Q: A loop cysteine, with a second cysteine nearby, stands out at this site on the target, a protein-disulfide reductase DsbD domain-containing protein from unclassified Paraflavitalea. The binder is a 63-residue minibinder.

Target sequence, possibly one domain of the protein: MRSYFLLLLVTIGFSTLQAQDKAVNWTANARKIDNKTYEVRIVAEIGNNWHLYSQNAGPDMPAPTVISFNRNPLVLVNGKPKEVGKLITKKEAALDAVVNYYEQRVEFVQVVKLKGKVKTNFTGKVEYTVCNNTRCLPPADYDFTVNIGG

Starting binder: MKETLDAVDEALEKMTNEELEETVEAANDLFAALIGSGDPRVLFILFHTALAGGMVLYRRAKQ

Co-folded model of the target and the binder:
Amino acid sequence: MRSYFLLLLVTIGFSTLQAQDKAVNWTANARKIDNKTYEVRIVAEIGNNWHLYSQNAGPDMPAPTVISFNRNPLVLVNGKPKEVGKLITKKEAALDAVVNYYEQRVEFVQVVKLKGKVKTNFTGKVEYTVCNNTRCLPPADYDFTVNIGG
Amino acid sequence: MKETLDAVDEALEKMTNEELEETVEAANDLFAALIGSGDPRVLFILFHTALAGGMVLYRRAKQ
């Protein structure tokens, strides 16, 4: 009876290790850079051997990362997020094909402006796909909320 | 090659969800089996098929 109890404790610990094998972990934060201007950082921590594709992943790449922001009439958004990370470019010369991706970590950085002295939420979605050297996972979403203002 | 990838995309759009799931799984399995020794053109088509098929399924789930 006591040996089964110890085996249960080991299996519980083993299950929590499996939960940490995610291909990508997302976080998002915002910081004030001047009176009405905020920097929103959407951060991907990419698991070992996984590749996360750039927003500009290549002309023949069907699953680029797509970042969209929900409309907020208090918030001005211009352009697309800037990518901060070590871009990896894989070229297949026989195909004239290019694929752009990241390993380990990438940040998607968006500067936004508030229309006035207000506190509000800034929200959006990252649609993304990851692959390792042999297999791609289904596309997925990361929904983010950051607070700005005040 | 672009014409081939466009034809793949068109074919994927006409498939049922079950056909897409089977096609994506087969593309991933064949890529894994052929990596290291396969023709780079075939490997890229399989890679593209897996991703494009997954994207069709994803967009359908959102509608």

How do the two meet?

A: Every structure and verdict on binding here is computed, not measured. The binder's second helix lies against the target loop carrying T134, R135 and that cysteine, C136. Its third helix runs from the target's L95, past the D60 to A63 loop and both C131 and C136, to P139 and D141. Each mutant is compared with the incumbent, the best design so far.

Q: What does L51V do in the binder's third helix?

A: It is predicted to weaken binding. Leucine fits among the target's M61, P62, A63, T129, C131 and C136, while the shorter valine misses T129 and C131. The binder's H48 also loses its hydrogen bond to the target's D60 backbone, and its L5 leaves D60. Valine seems too short for this largely nonpolar hollow.

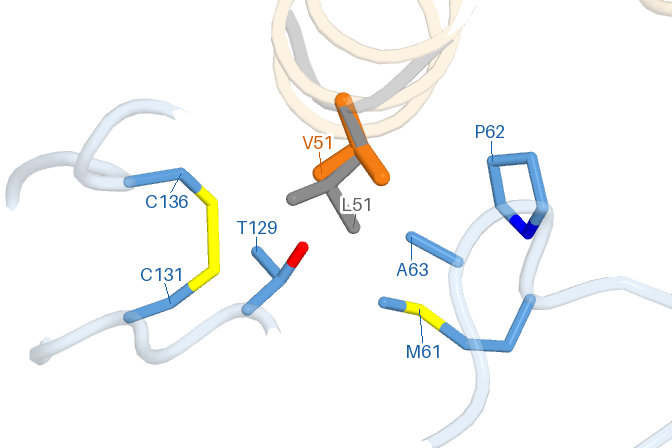
L51V is shown with the old side chain gray, the new one orange and target residues blue, including M61, T129 and C131. Only one of the repeated predictions is pictured each time, with dashes for its possible hydrogen bonds; the description keeps to bonds found in a majority of the models.

Q: And L51I?

A: The calculation disfavors it too. Isoleucine keeps the target's C131 but misses T129, and the same D60 contacts disappear. Since it matches leucine in size, its branching next to the backbone is the likely problem.

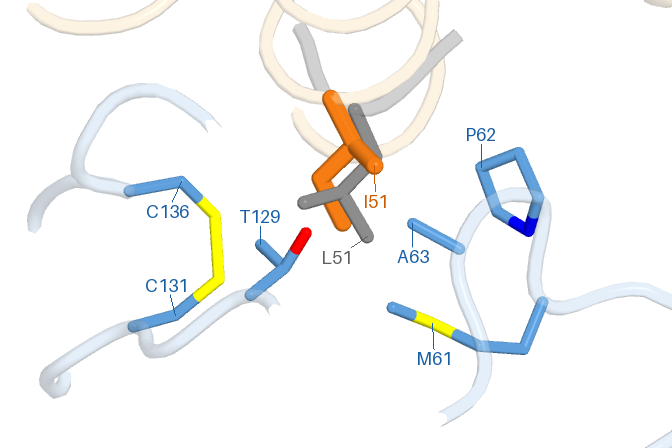
L51I is shown with the target's T129, C131 and C136.

Q: What about M55Q, a turn further along?

A: This substitution is predicted to strengthen binding, so the mutant becomes the incumbent. Methionine touches the target's A63 and P139, and glutamine only A63. A polar tip may suit the edge of the hollow, although the contacts alone do not explain the gain.

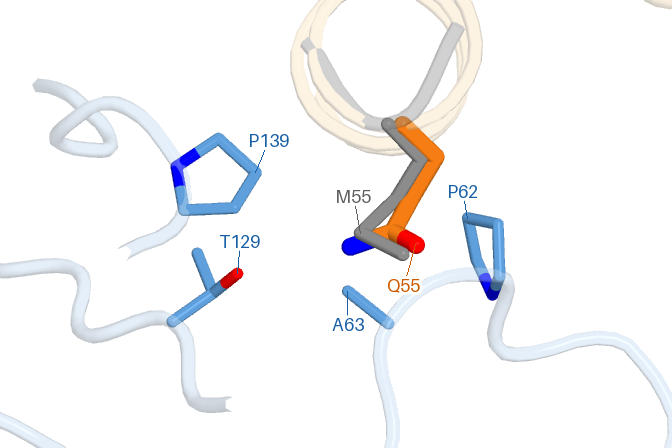
M55Q is shown with the target's A63 and P139.

Q: How does N28Q fare in the second helix?

A: Predicted binding is essentially unchanged, and the incumbent stays. Like asparagine, glutamine rests against the target's R135 and hydrogen-bonds to the C136 backbone. The longer amide does the same job, though some third-helix contacts drop away, including L51's with the target's T129.

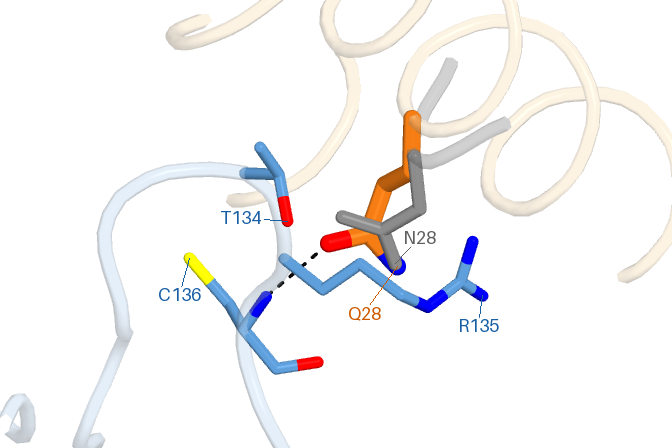
N28Q is shown with the target's R135 and C136.

Q: What happens with Q55F?

A: It is strongly disfavored by the calculation. Glutamine sits against the target's A63, but phenylalanine yields no reliable model of the complex. A rigid ring may not fit where flexible methionine and glutamine both do.

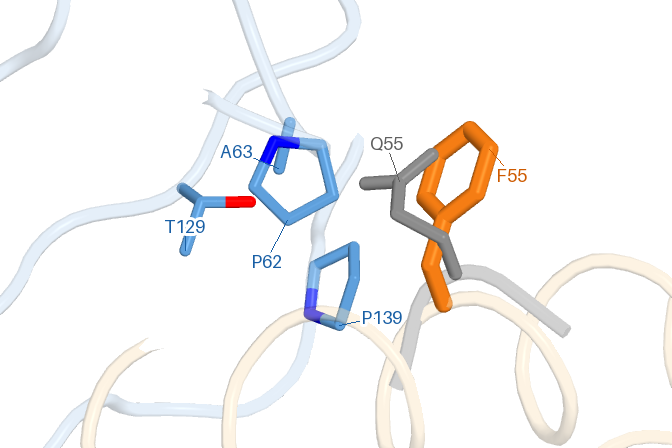
Q55F is shown with the target's A63 and P139.

Q: What does L51V do with Q55 in place?

A: Here it is predicted to weaken binding greatly. Valine retains only the target's P62, A63 and C136, giving up M61, T129 and C131. The binder's N28 loses its hydrogen bond to C136, and its F44 gains the target's E92 and A94, suggesting that an underfilled hollow lets the binder shift.

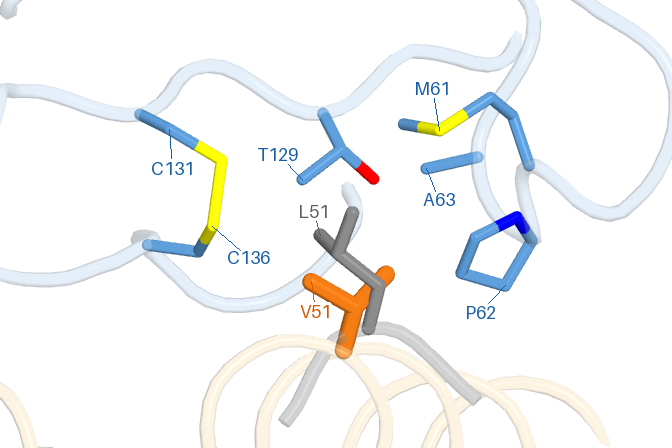
L51V is shown with the target's M61, P62, A63 and C136.

Q: And L51D?

A: The calculation heavily disfavors it. No dependable pose emerges once aspartate replaces the leucine beside the target's M61, P62 and cysteines. Burying a short, charged side chain there probably means shedding water with little in return.

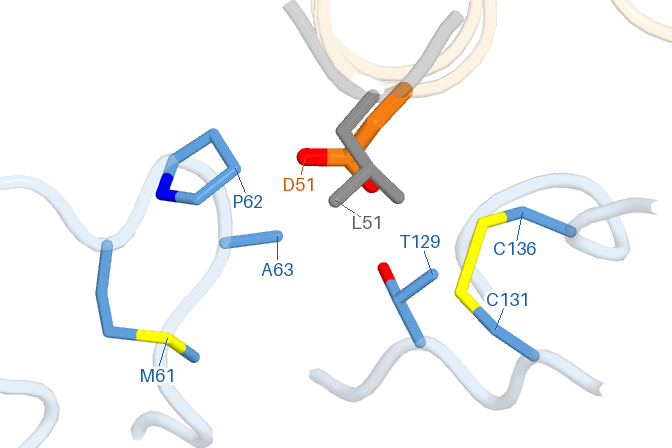
L51D is shown with the target's M61, P62, C131 and C136.

Q: What about F44V, early in the third helix?

A: It is predicted to weaken binding. Phenylalanine covers the target's L95, A97 and V99, whereas valine keeps L95 and otherwise meets E92 and A94. The smaller side chain apparently cannot span this hydrophobic patch.

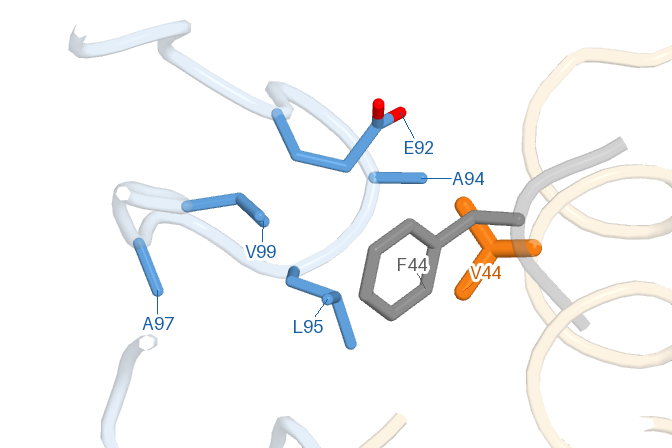
F44V is shown with the target's E92, A94, L95, A97 and V99.

Q: How does G54V fare in the same helix?

A: A large loss of binding is predicted. Glycine only grazes the target's P139, and with valine the complex cannot be modelled with confidence. Having no side chain may be what lets the helix lie so close.

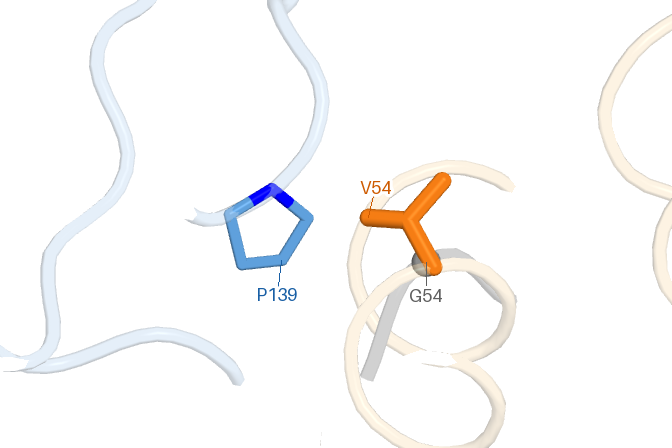
G54V is shown with the target's P139.

Q: What does L51F do?

A: It is sharply disfavored by the calculation. Leucine nestles between the target's P62 loop and cysteines, but phenylalanine gives no trustworthy arrangement. The ring is hydrophobic, yet presumably too broad for that space.

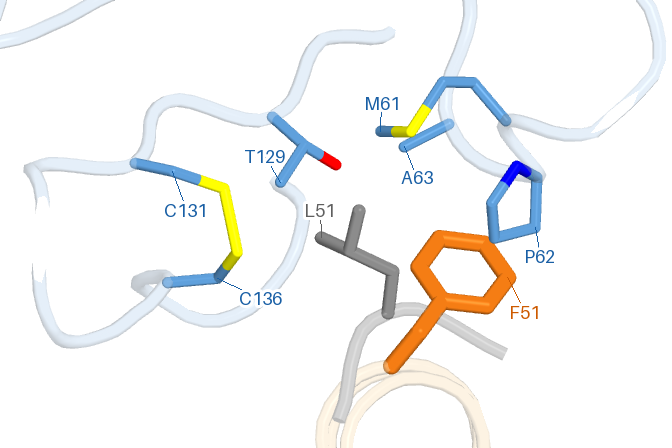
L51F is shown with the target's P62, C131 and C136.

Q: What about N28D?

A: This mutant is predicted to weaken binding markedly. Aspartate stays against the target's R135 but loses the hydrogen bond to the C136 backbone, and the binder's A32 and L51 also shed contacts. Asparagine and glutamine can donate a hydrogen bond and a carboxylate cannot, which plausibly matters more than having an opposite charge near R135.

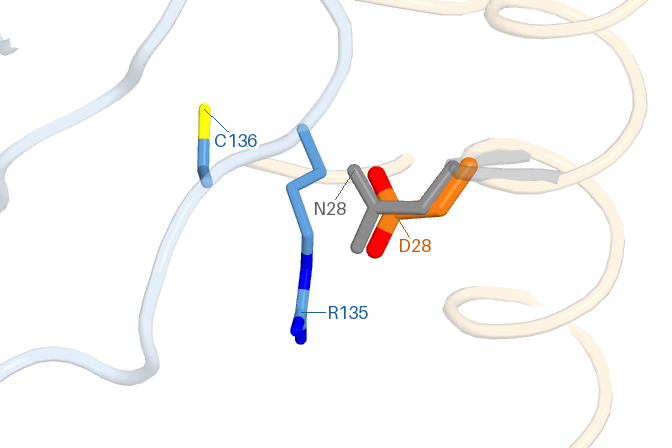
N28D is shown with the target's R135 and C136.

Q: And F47K, in the third helix?

A: The calculation favors it, making this the new incumbent. Phenylalanine touches the target's Y53, M61 and C136, and lysine only C136. Meanwhile the binder's L51 gains Y53 and loses C131. Removing the ring may let leucine settle differently, but that is an inference, and no new salt bridge accounts for the result.

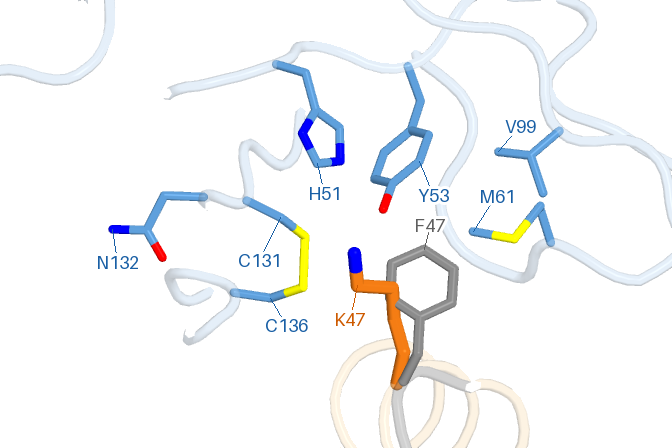
F47K is shown with the target's Y53, M61 and C136.

Q: What does M1I do at the binder's N-terminus?

A: It leaves predicted binding about level, so M1 stays. Both side chains touch the target's L95, and either hydrophobic residue seems adequate at this peripheral spot.

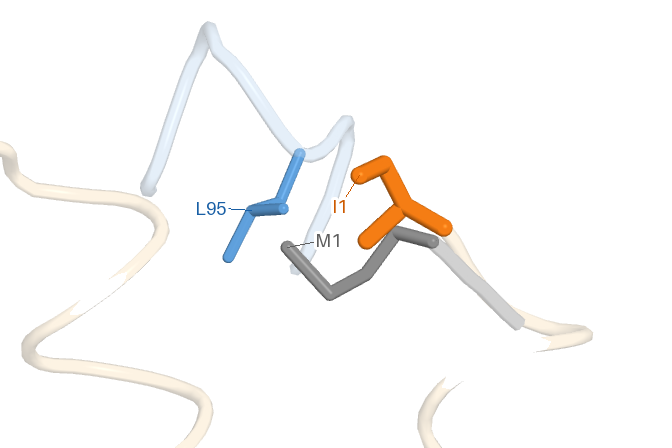
M1I is shown with the target's L95.

Q: How about L51M?

A: It is predicted to weaken binding. Methionine keeps the target's Y53, P62, A63 and C136 and adds M61 and C131, but loses T129. Touching more residues need not mean fitting better, and holding this flexible chain still may carry a cost.

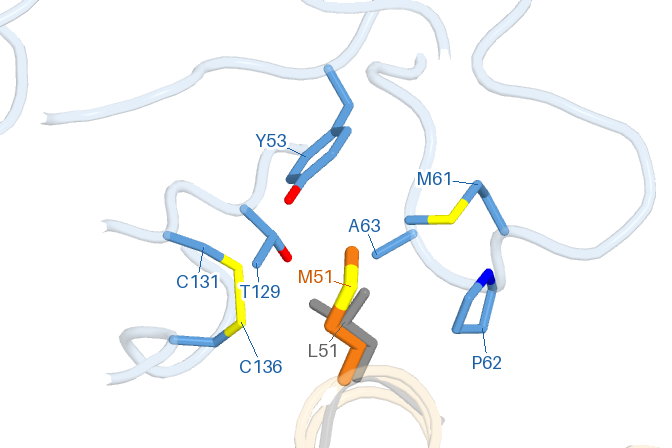
L51M is shown with the target's Y53, M61, T129 and C131.

Q: What happens with Y58H, late in the third helix?

A: The calculation has no clear preference, and Y58 stays. Tyrosine lies against the target's E127, P139 and D141 and hydrogen-bonds to D141. Histidine keeps P139 and the hydrogen bond, so the larger ring's extra reach appears dispensable.

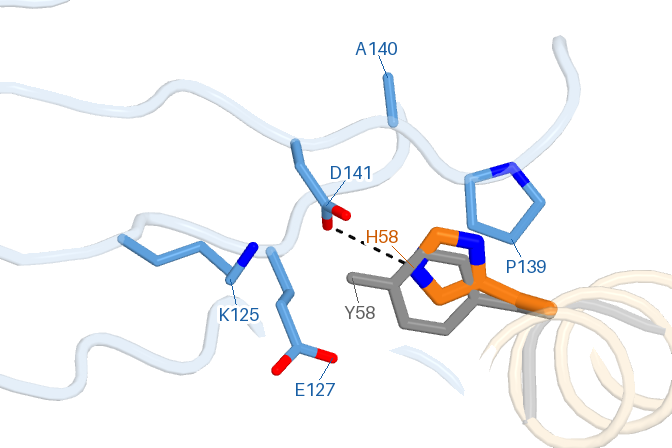
Y58H is shown with the target's E127, P139 and D141.

Q: And Y58N?

A: Predicted binding again hardly moves, and the incumbent holds. Asparagine keeps only the target's P139, while the binder's D29 regains a salt bridge with the target's R135 seen in the starting design. Even the hydrogen bond to D141 looks optional, unless that bridge offsets its loss.

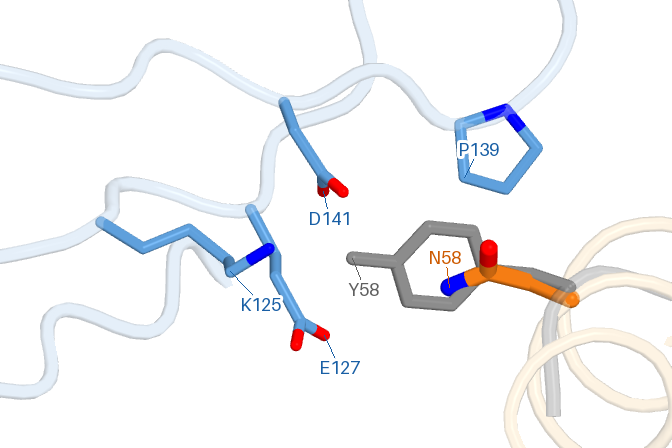
Y58N is shown with the target's P139 and D141.

Q: What about R41Y, at the start of that helix?

A: It is roughly neutral in the calculation and is not kept. Arginine and tyrosine both lean on the target's L95, suggesting that this contact uses arginine's carbon chain rather than its charge.

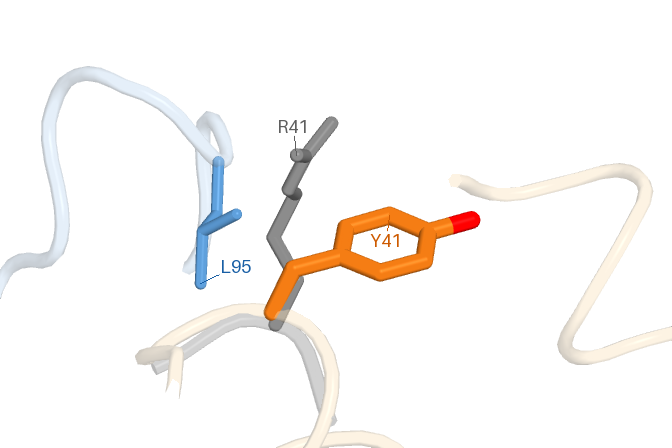
R41Y is shown with the target's L95.

Q: What does N28Q do with K47 in place?

A: This time it is predicted to strengthen binding, and the mutant becomes the incumbent. Glutamine preserves the contact with the target's R135 and the hydrogen bond to the C136 backbone, and the binder's D29 forms its salt bridge with R135. That bridge may help, but it also appears with Y58N, which brings no gain. The value of the longer amide seems to depend on the rest of the binder.

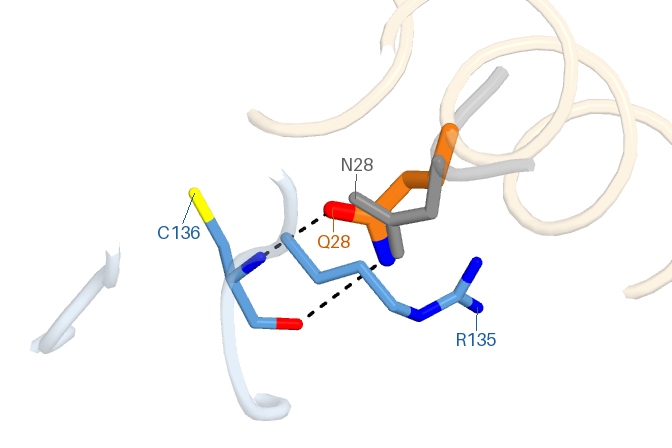
N28Q is shown with the target's R135 and C136.

Q: How does R41F fare?

A: It makes little difference to predicted binding, so R41 remains. Phenylalanine touches the target's L95 just as arginine and tyrosine do, with no evident benefit from being wholly nonpolar.

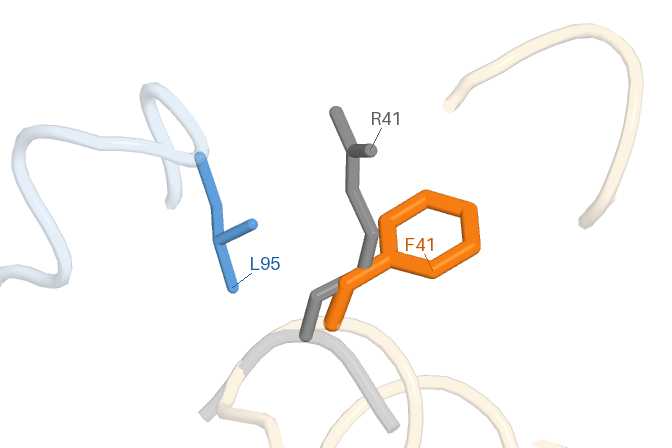
R41F is shown with the target's L95.

Q: Which design is best overall?

A: The one carrying M55Q, F47K and N28Q. It is predicted to bind far more strongly than the starting binder, and its interface is modelled with confidence.

Final binder: MKETLDAVDEALEKMTNEELEETVEAAQDLFAALIGSGDPRVLFILKHTALAGGQVLYRRAKQ

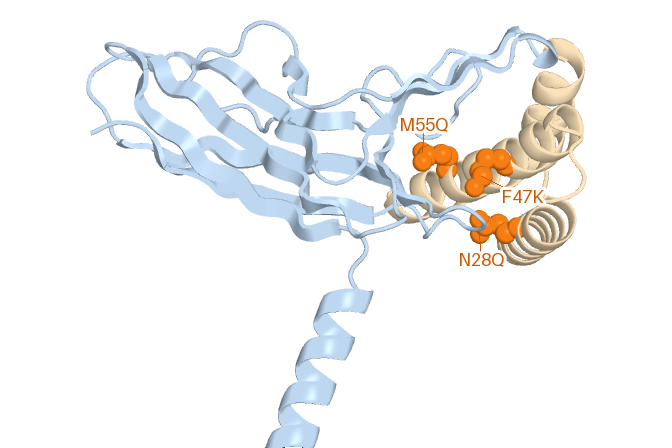
The final complex is shown with the target pale blue, the binder pale orange and the side chains that differ from the start as orange spheres.

Q: What does this target want from a binder?

A: The predictions favor leucine at binder position 51, in the hollow lined by the target's Y53, M61, P62, A63 and C136. Shorter, beta-branched, aromatic, acidic and more flexible replacements all fare worse. They also favor phenylalanine over valine at binder position 44, by the target's L95 and A97, and glycine over valine at 54, facing P139.

Around that core, the calculation prefers flexible, polar side chains: lysine at binder position 47, glutamine at 55, and an amide at 28 that can hydrogen-bond to the target's C136 backbone, with glutamine ahead once K47 is present. Binder positions 1, 41 and 58 tolerate the substitutions tried. The binder's H48 and D29 make polar contacts with the target's D60 and R135, but neither is tested directly.

The predictions argue most strongly against added bulk at binder positions 51, 54 and 55, valine at 51 alongside Q55, and aspartate at 28 or 51.